Shaping a nanobody against TabA

A phenylalanine lay on a strand of the toxin-antitoxin biofilm protein TabA, amid a site ringed by acidic loops. Facing it was a 125-residue nanobody, whose variants were compared one swap at a time with the best design so far, called the baseline. Every structure and binding outcome described here was computed, and none was measured.

Target sequence: MIIDVLANMDFYKNLNESLYKGLRFLRETDLAALPVGRYEIDGDAVFALVQEYETHLPEECRWEAHYTYTDIQYIVEGSEKMGWKALNDVVKTEDRPEEDIYFFDAEGDHFVLHAGQFAVFAPQDAHRPGLAVDEPAPVKKVVVKVAM

Starting nanobody: EVQLLESGGGEVQPGGSLRLSCAASGFTVEYYIMSWYRQAPGKQREWVSTIFVNGFTFYAESVKGRFTISRDNAKNTLYLQMSSLRAEDTAVYYCAKITLSPSNYGSSHGSKIYWGQGTLVTVKP

The two are predicted to dock like this:
Amino acid sequence: MIIDVLANMDFYKNLNESLYKGLRFLRETDLAALPVGRYEIDGDAVFALVQEYETHLPEECRWEAHYTYTDIQYIVEGSEKMGWKALNDVVKTEDRPEEDIYFFDAEGDHFVLHAGQFAVFAPQDAHRPGLAVDEPAPVKKVVVKVAM
Amino acid sequence: EVQLLESGGGEVQPGGSLRLSCAASGFTVEYYIMSWYRQAPGKQREWVSTIFVNGFTFYAESVKGRFTISRDNAKNTLYLQMSSLRAEDTAVYYCAKITLSPSNYGSSHGSKIYWGQGTLVTVKP
């Protein structure tokens, strides 16, 4: 798992080529003006999902992980609290392998992302997105999916 | 327009083999998540296998070791090689294209599924 500001993205330039393509997209695009939708950077190997929603109370937020894609979750506007845990043995409460996602109950550390900040969640990273910092509030988030 | 056309179904004896094909048009199979599902009479449609863009493959437990998903990018075609077939494998088999999409709830993503018309596989008792 990585947590950083977009301004520091060049520190990760040599980590993985496709991951860096995703970070460049975030830097080079006027994300505030970009509508909700799917945007291909390199087909299904690297693409962005622009999302807008109200953040949720804890009882509405689930722990999830992915089988193949790595996420870059970047906050454009607002703030979102996220849970994280190094994935270990979990009991799946719901499994959608064809959608590259599964859900489970877990406990882990929580942190807040603010505008200009991103987290990287690889398949080994259990994560719980969507949490309100305090009360439900609007957030604009971009999720870049990277097939590594 | 996304179109998926399955073929290769038929009747087979227990222990036999079949290869299903799914000819795709309106998109390039190589660049998308592709899946097989099946639906036995009176049952819900169930997931069988998936191949991801990076080539990773996943299988339902009931078919693991007997079925192999693959693709031929030159023919824009998805395959399901079935072997050691059993009576419980009798079903209509569906090709599917999975598109990951924005979520409005806070999860990392949602999805859309595009279905083929299906091809019948009958394993004789």

Residues are numbered sequentially along each chain, without an antibody numbering scheme.

The first candidate, P102N, replaced a CDR3 proline that rested against the target's Val36, Gly37 and Leu49. Its predicted affinity was far lower than the baseline's, and it was set aside. No reliable pose emerged, so lost ring packing could only be suspected as the cause.

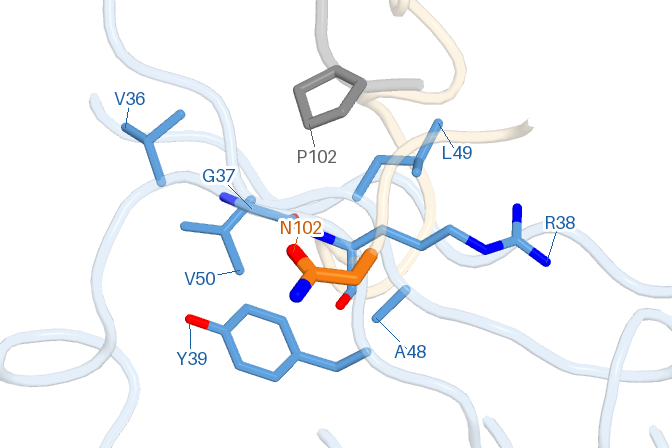
P102N laid onto the earlier pose near target Val36, Gly37 and Leu49, with the old side chain gray, the new one orange and target residues blue. Throughout, dashed lines are the polar contacts of just the one model drawn; the text goes by what most predictions agree on, which may be fewer bonds.

Y31K changed a CDR1 tyrosine that only grazed the target's Asp44. With it, the binder was predicted to hold TabA more firmly, and this became the baseline. Lys31 formed a backbone-to-backbone hydrogen bond with Asp44, while binder Tyr32 and Ile33 gained packing against target Gly43 and Asp44, respectively. A flexible, positive side chain may have let CDR1 settle against this acidic loop.

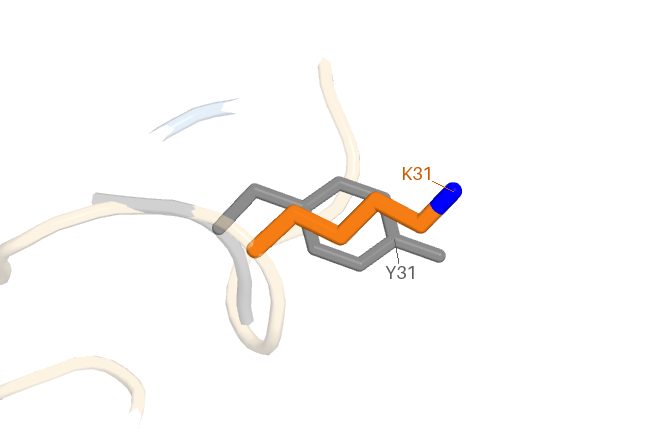
Y31K, with no target residue near enough to be drawn.

S101V altered a CDR3 serine in faint contact with the target's Leu49. Modelled binding was stronger, and the swap was carried forward. Valine also only brushed Leu49, although binder His109 gained contact with target Lys145. The direct contacts did not explain the gain; a branched residue perhaps steadied the loop.

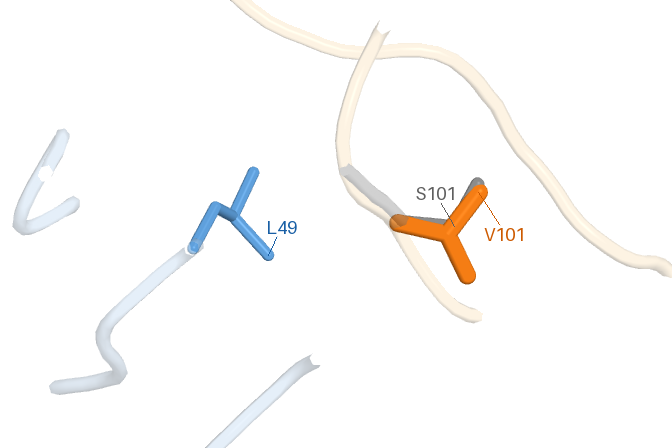
S101V beside target Leu49.

G106M added a side chain to a CDR3 glycine that lightly touched the target's His56, Pro129 and Gly130. Predicted affinity was essentially conserved, so glycine stayed. Methionine lay against target Tyr53, His56, Cys61 and Gly130, while binder His109 lost its packing with target Lys145. The added surface apparently offered no net benefit.

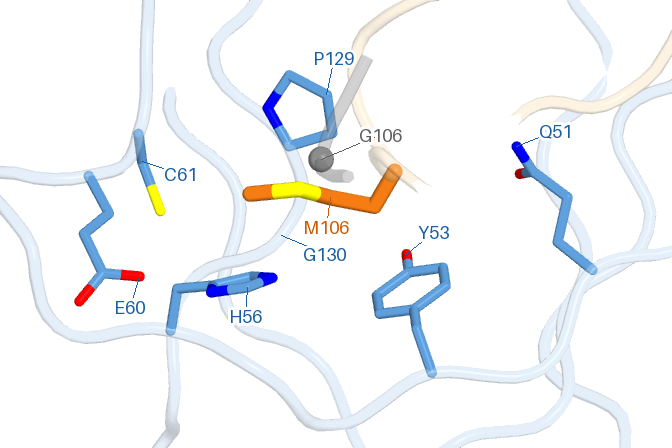
G106M among target Tyr53, His56, Cys61 and Gly130.

F52V shrank a CDR2 phenylalanine seated against the target's Thr68, Tyr69 and Asp100. Computed affinity was lower, and the baseline stood. Valine reached only Thr68. Elsewhere, binder Lys31 gained a salt bridge to target Asp42, but binder Ile33 and His109 lost packing with target Asp44 and Glu99, respectively. Valine was probably too small to span the patch.

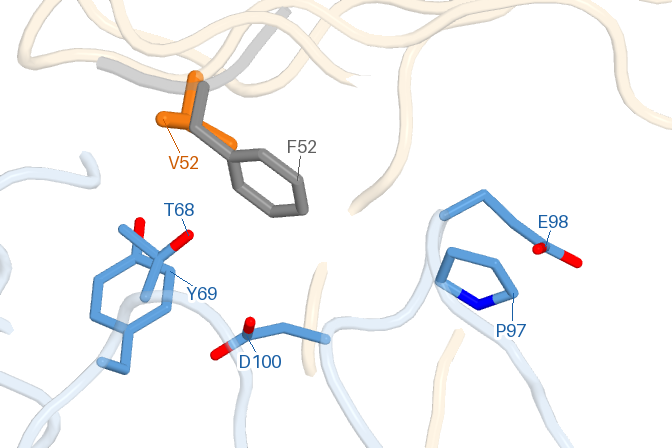
F52V near target Thr68, Tyr69 and Asp100.

F52L placed leucine at the same position, where the ring met target Thr68, Tyr69 and Asp100. This candidate was expected to hold the target less firmly, and phenylalanine was retained. Leucine merely skimmed target Thr68, Pro97 and Asp100, and binder Tyr32 and Ile33 lost some packing, though binder Phe58 gained contact with Pro97. Together, the two swaps suggested that the patch needed a broad, flat ring, with hydrophobicity alone being insufficient.

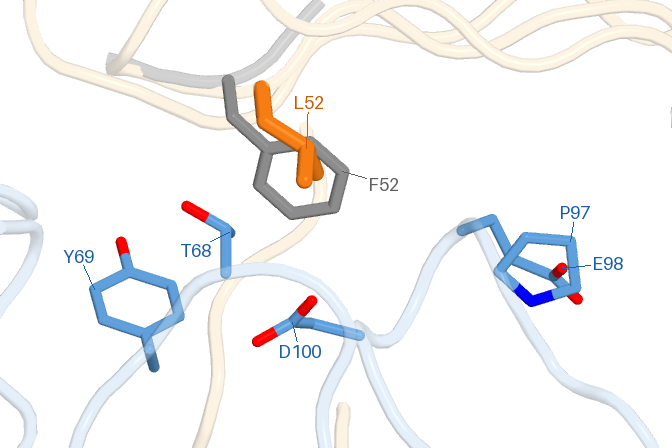
F52L near target Thr68, Tyr69, Pro97 and Asp100.

F58A removed another CDR2 ring, which leaned on the target's Tyr67 and Thr68. The predicted bond with TabA was stronger, making this the new baseline. Alanine scarcely reached target Pro97, but binder Phe56 now packed against target Tyr67, binder Asn54 met target Ala147, and binder Lys31 formed a salt bridge with target Asp42. Binder Pro102 lost contact with target Val36. Removing bulk may have allowed the neighboring residues to seat better.

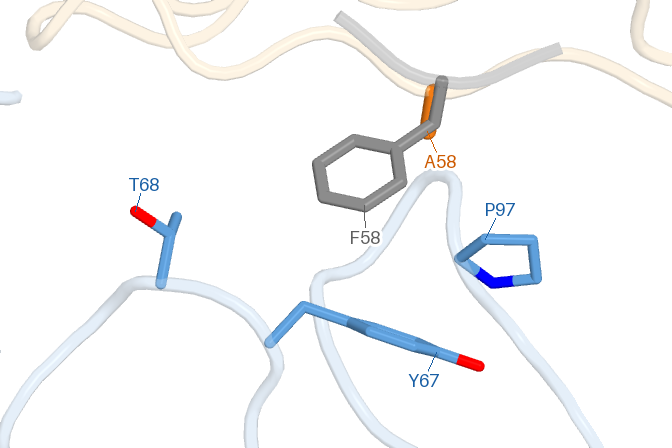
F58A beside target Tyr67, Thr68 and Pro97.

L100D replaced a CDR3 leucine that packed against the target's Phe47 and Glu99 and made a backbone hydrogen bond to its Arg38. Predicted affinity was severely compromised, and the swap was dropped. Aspartate found no stable contact, the pose shifted, and binder Pro102 left target Gly37 and Leu49. Binder Thr99 and Val101 formed substitute contacts with Arg38 and Phe47. Burying a negative charge between an aromatic ring and a glutamate was probably too costly for these to offset.

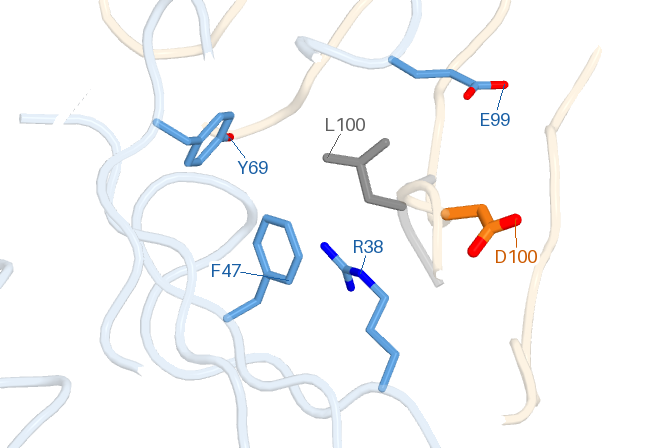
L100D among target Arg38, Phe47, Tyr69 and Glu99.

H109Y exchanged a CDR3 histidine that lay against the target's Glu99 and Ile101 and hydrogen-bonded to the Glu99 backbone. Modelled affinity was about the same, and histidine remained. Tyrosine preserved those interactions and also reached target Leu49 and His66. Either polar ring seemed able to fill the role.

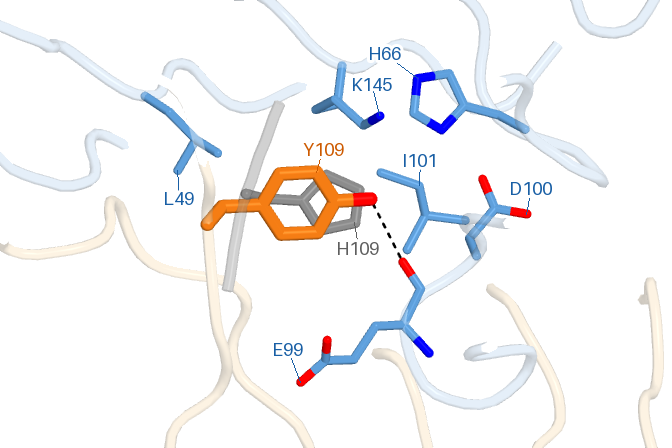
H109Y among target Leu49, His66, Glu99 and Ile101.

K31N replaced the lysine that formed a salt bridge with target Asp42 and a backbone hydrogen bond with target Asp44. The binder was predicted to hold on about as firmly, and lysine was kept. Asparagine lost the bridge but retained the backbone bond. The earlier gain at this position therefore probably owed more to backbone placement than to charge.

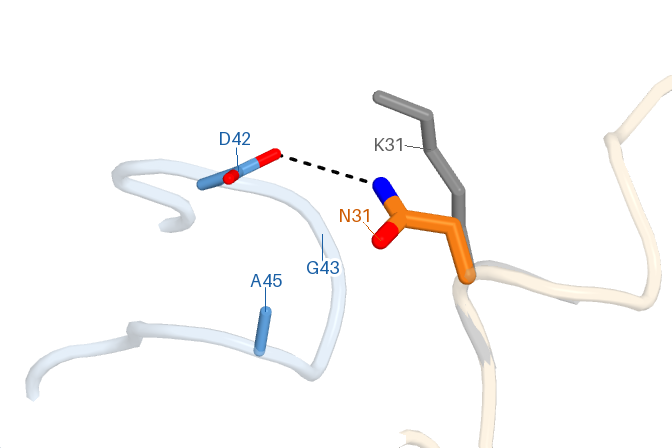
K31N near target Asp42, Gly43 and Ala45.

V101Y enlarged the valine that brushed the target's Leu49. Computed binding was about as strong as in the baseline, which was left unchanged. Tyrosine rested against target Arg38 instead. Since quite different side chains fared alike, this position seemed not to depend on a particular target contact.

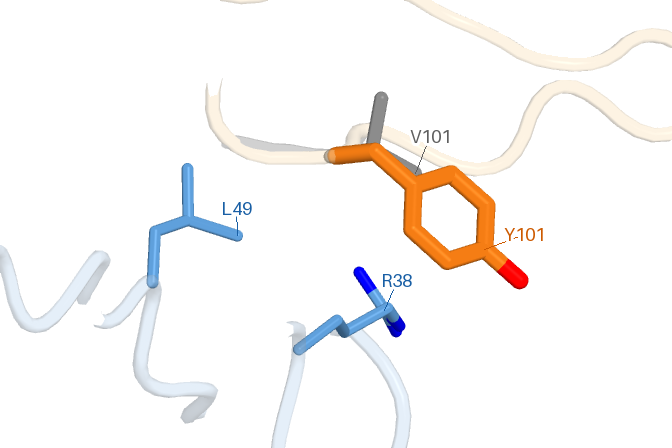
V101Y beside target Arg38 and Leu49.

I98V trimmed a CDR3 isoleucine in marginal contact with the target's Asp44 and Glu98. Expected affinity was roughly conserved, and isoleucine stayed. Valine still grazed Asp44, while binder His109 lost packing with target Ile101. The missing carbon apparently mattered little.

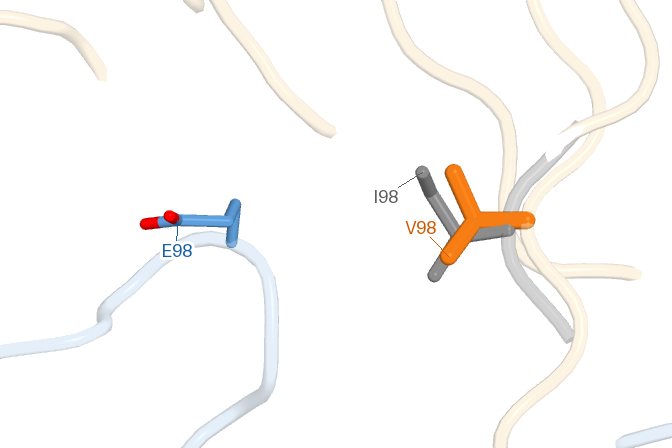
I98V near target Glu98.

T50V substituted a methyl group for the hydroxyl of a CDR2 threonine that just reached the target's Glu98. Predicted affinity was much the same, so the swap was not adopted. Valine packed more fully against Glu98, but nonpolar contact with a charged residue probably offered little reward.

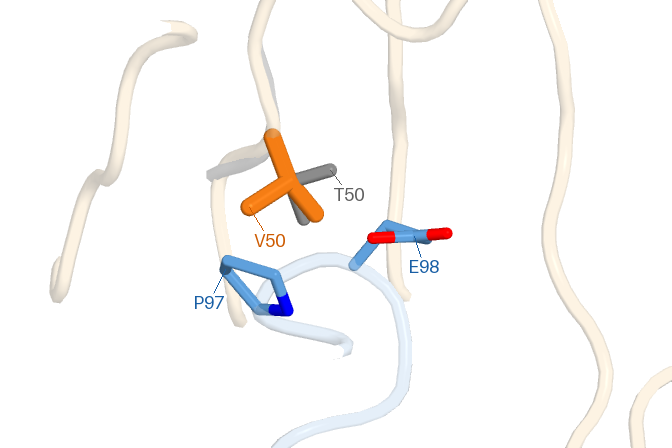
T50V beside target Pro97 and Glu98.

I33R changed a CDR1 isoleucine that touched the target's Asp44 and Tyr69 and made a backbone hydrogen bond to Asp44. The modelled binder held TabA about as firmly, and the baseline stood. Arginine kept that bond, adding a salt bridge to Asp44 and a hydrogen bond to the backbone of target Glu98. Binder Pro102 regained target Val36, while binder His109 lost target Ile101. Lost packing and the cost of stripping water from charged groups may have balanced the gains.

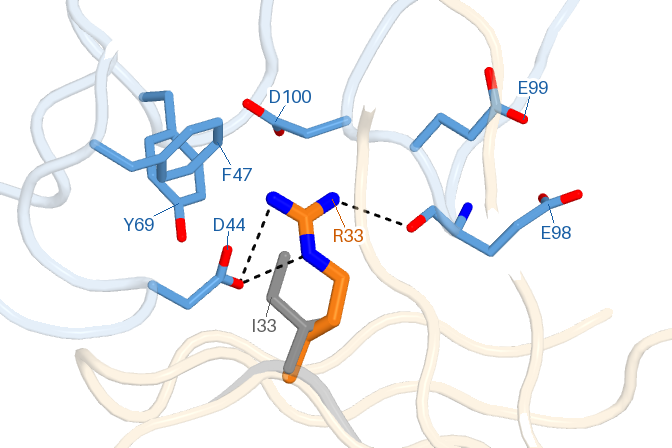
I33R among target Asp44, Tyr69 and Glu98.

S111R replaced a CDR3 serine that both touched and hydrogen-bonded to the target's Glu99. Predicted binding was about as strong as before, and serine was retained. Arginine kept the packing and formed a salt bridge with Glu99, apparently trading one polar interaction for another of similar worth.

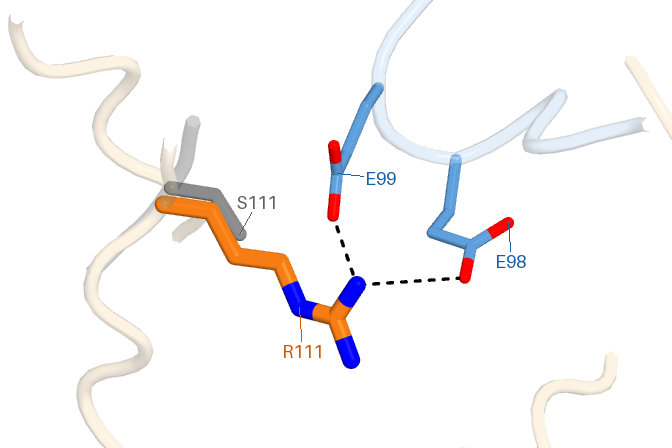
S111R beside target Glu98 and Glu99.

G106E returned to the CDR3 glycine, which by then lightly touched the target's Tyr53, His56 and Lys141. Computed affinity was largely conserved, and glycine again stayed. Glutamate only skirted target Arg62 and Glu64, while binder Ser107 gained contact with target Phe103. As with methionine, the position appeared to have room for a side chain but little use for it.

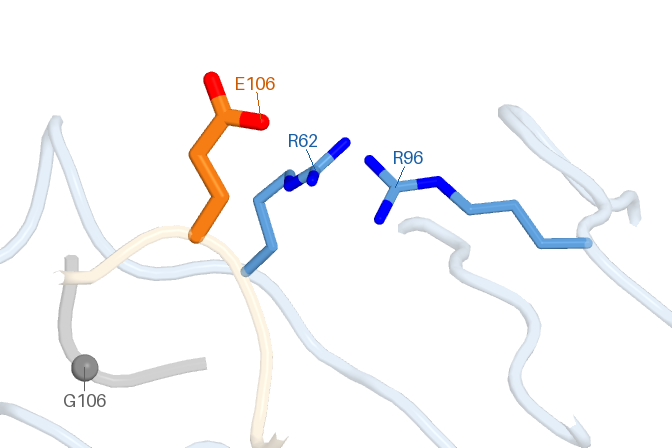
G106E near target Arg62 and Arg96, with the old binder laid onto the new pose.

P102H replaced the proline that now rested on the target's Gly37 and Leu49. Predicted affinity was about equal to the baseline's, and proline remained. Histidine packed against target Val36, Gly37 and Gln51. Proline's rigidity thus seemed dispensable, and a ring able to cover this strand surface may have been what asparagine lacked.

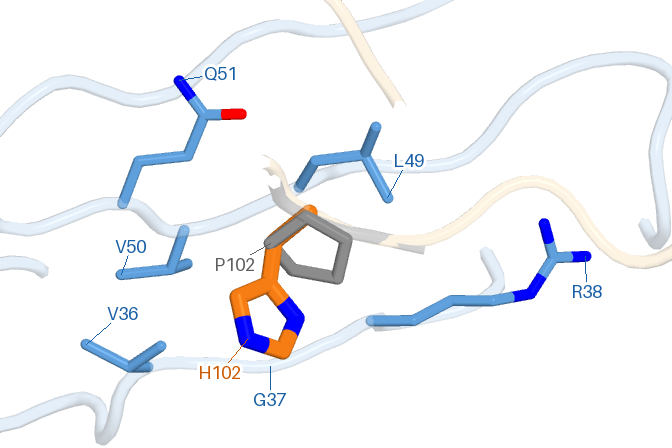
P102H among target Val36, Gly37, Leu49 and Gln51.

The best design overall carried Y31K+F58A+S101V. It was predicted to bind far better than the starting nanobody, with a confidently modelled interface.

Final nanobody: EVQLLESGGGEVQPGGSLRLSCAASGFTVEKYIMSWYRQAPGKQREWVSTIFVNGFTAYAESVKGRFTISRDNAKNTLYLQMSSLRAEDTAVYYCAKITLVPSNYGSSHGSKIYWGQGTLVTVKP

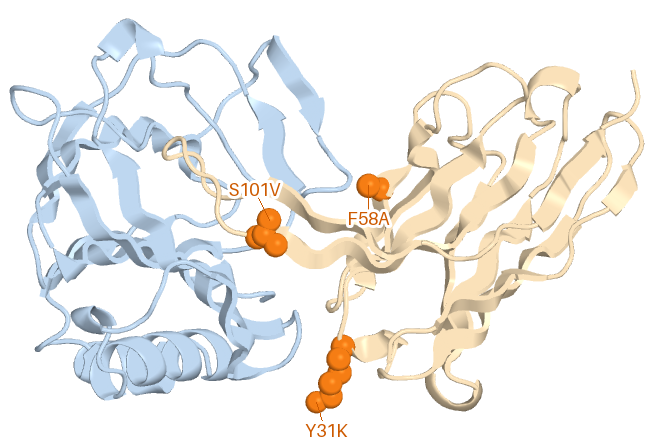
The final complex, with TabA pale blue, the binder pale orange and the side chains of Y31K+F58A+S101V as orange spheres.

Against TabA, the predictions favored an interface carried by three binder positions: a hydrophobic Leu100 against target Phe47, an aromatic Phe52 across target Thr68, Tyr69 and Asp100, and a proline or histidine ring at 102 over target Gly37. They also favored a small residue at binder position 58, valine or tyrosine over serine at 101, and lysine or asparagine at 31, where the backbone could pair with target Asp44. Histidine or tyrosine at binder position 109 served equally well beside target Glu99.

The choices to avoid were aspartate at binder position 100, asparagine at 102 and smaller aliphatic side chains at 52. Despite the site's many acidic residues, salt bridges from arginine at binder positions 33 and 111 brought no predicted advantage, and neither did extra bulk at 106. The predictions favored a well-seated binder over one that simply made more contacts.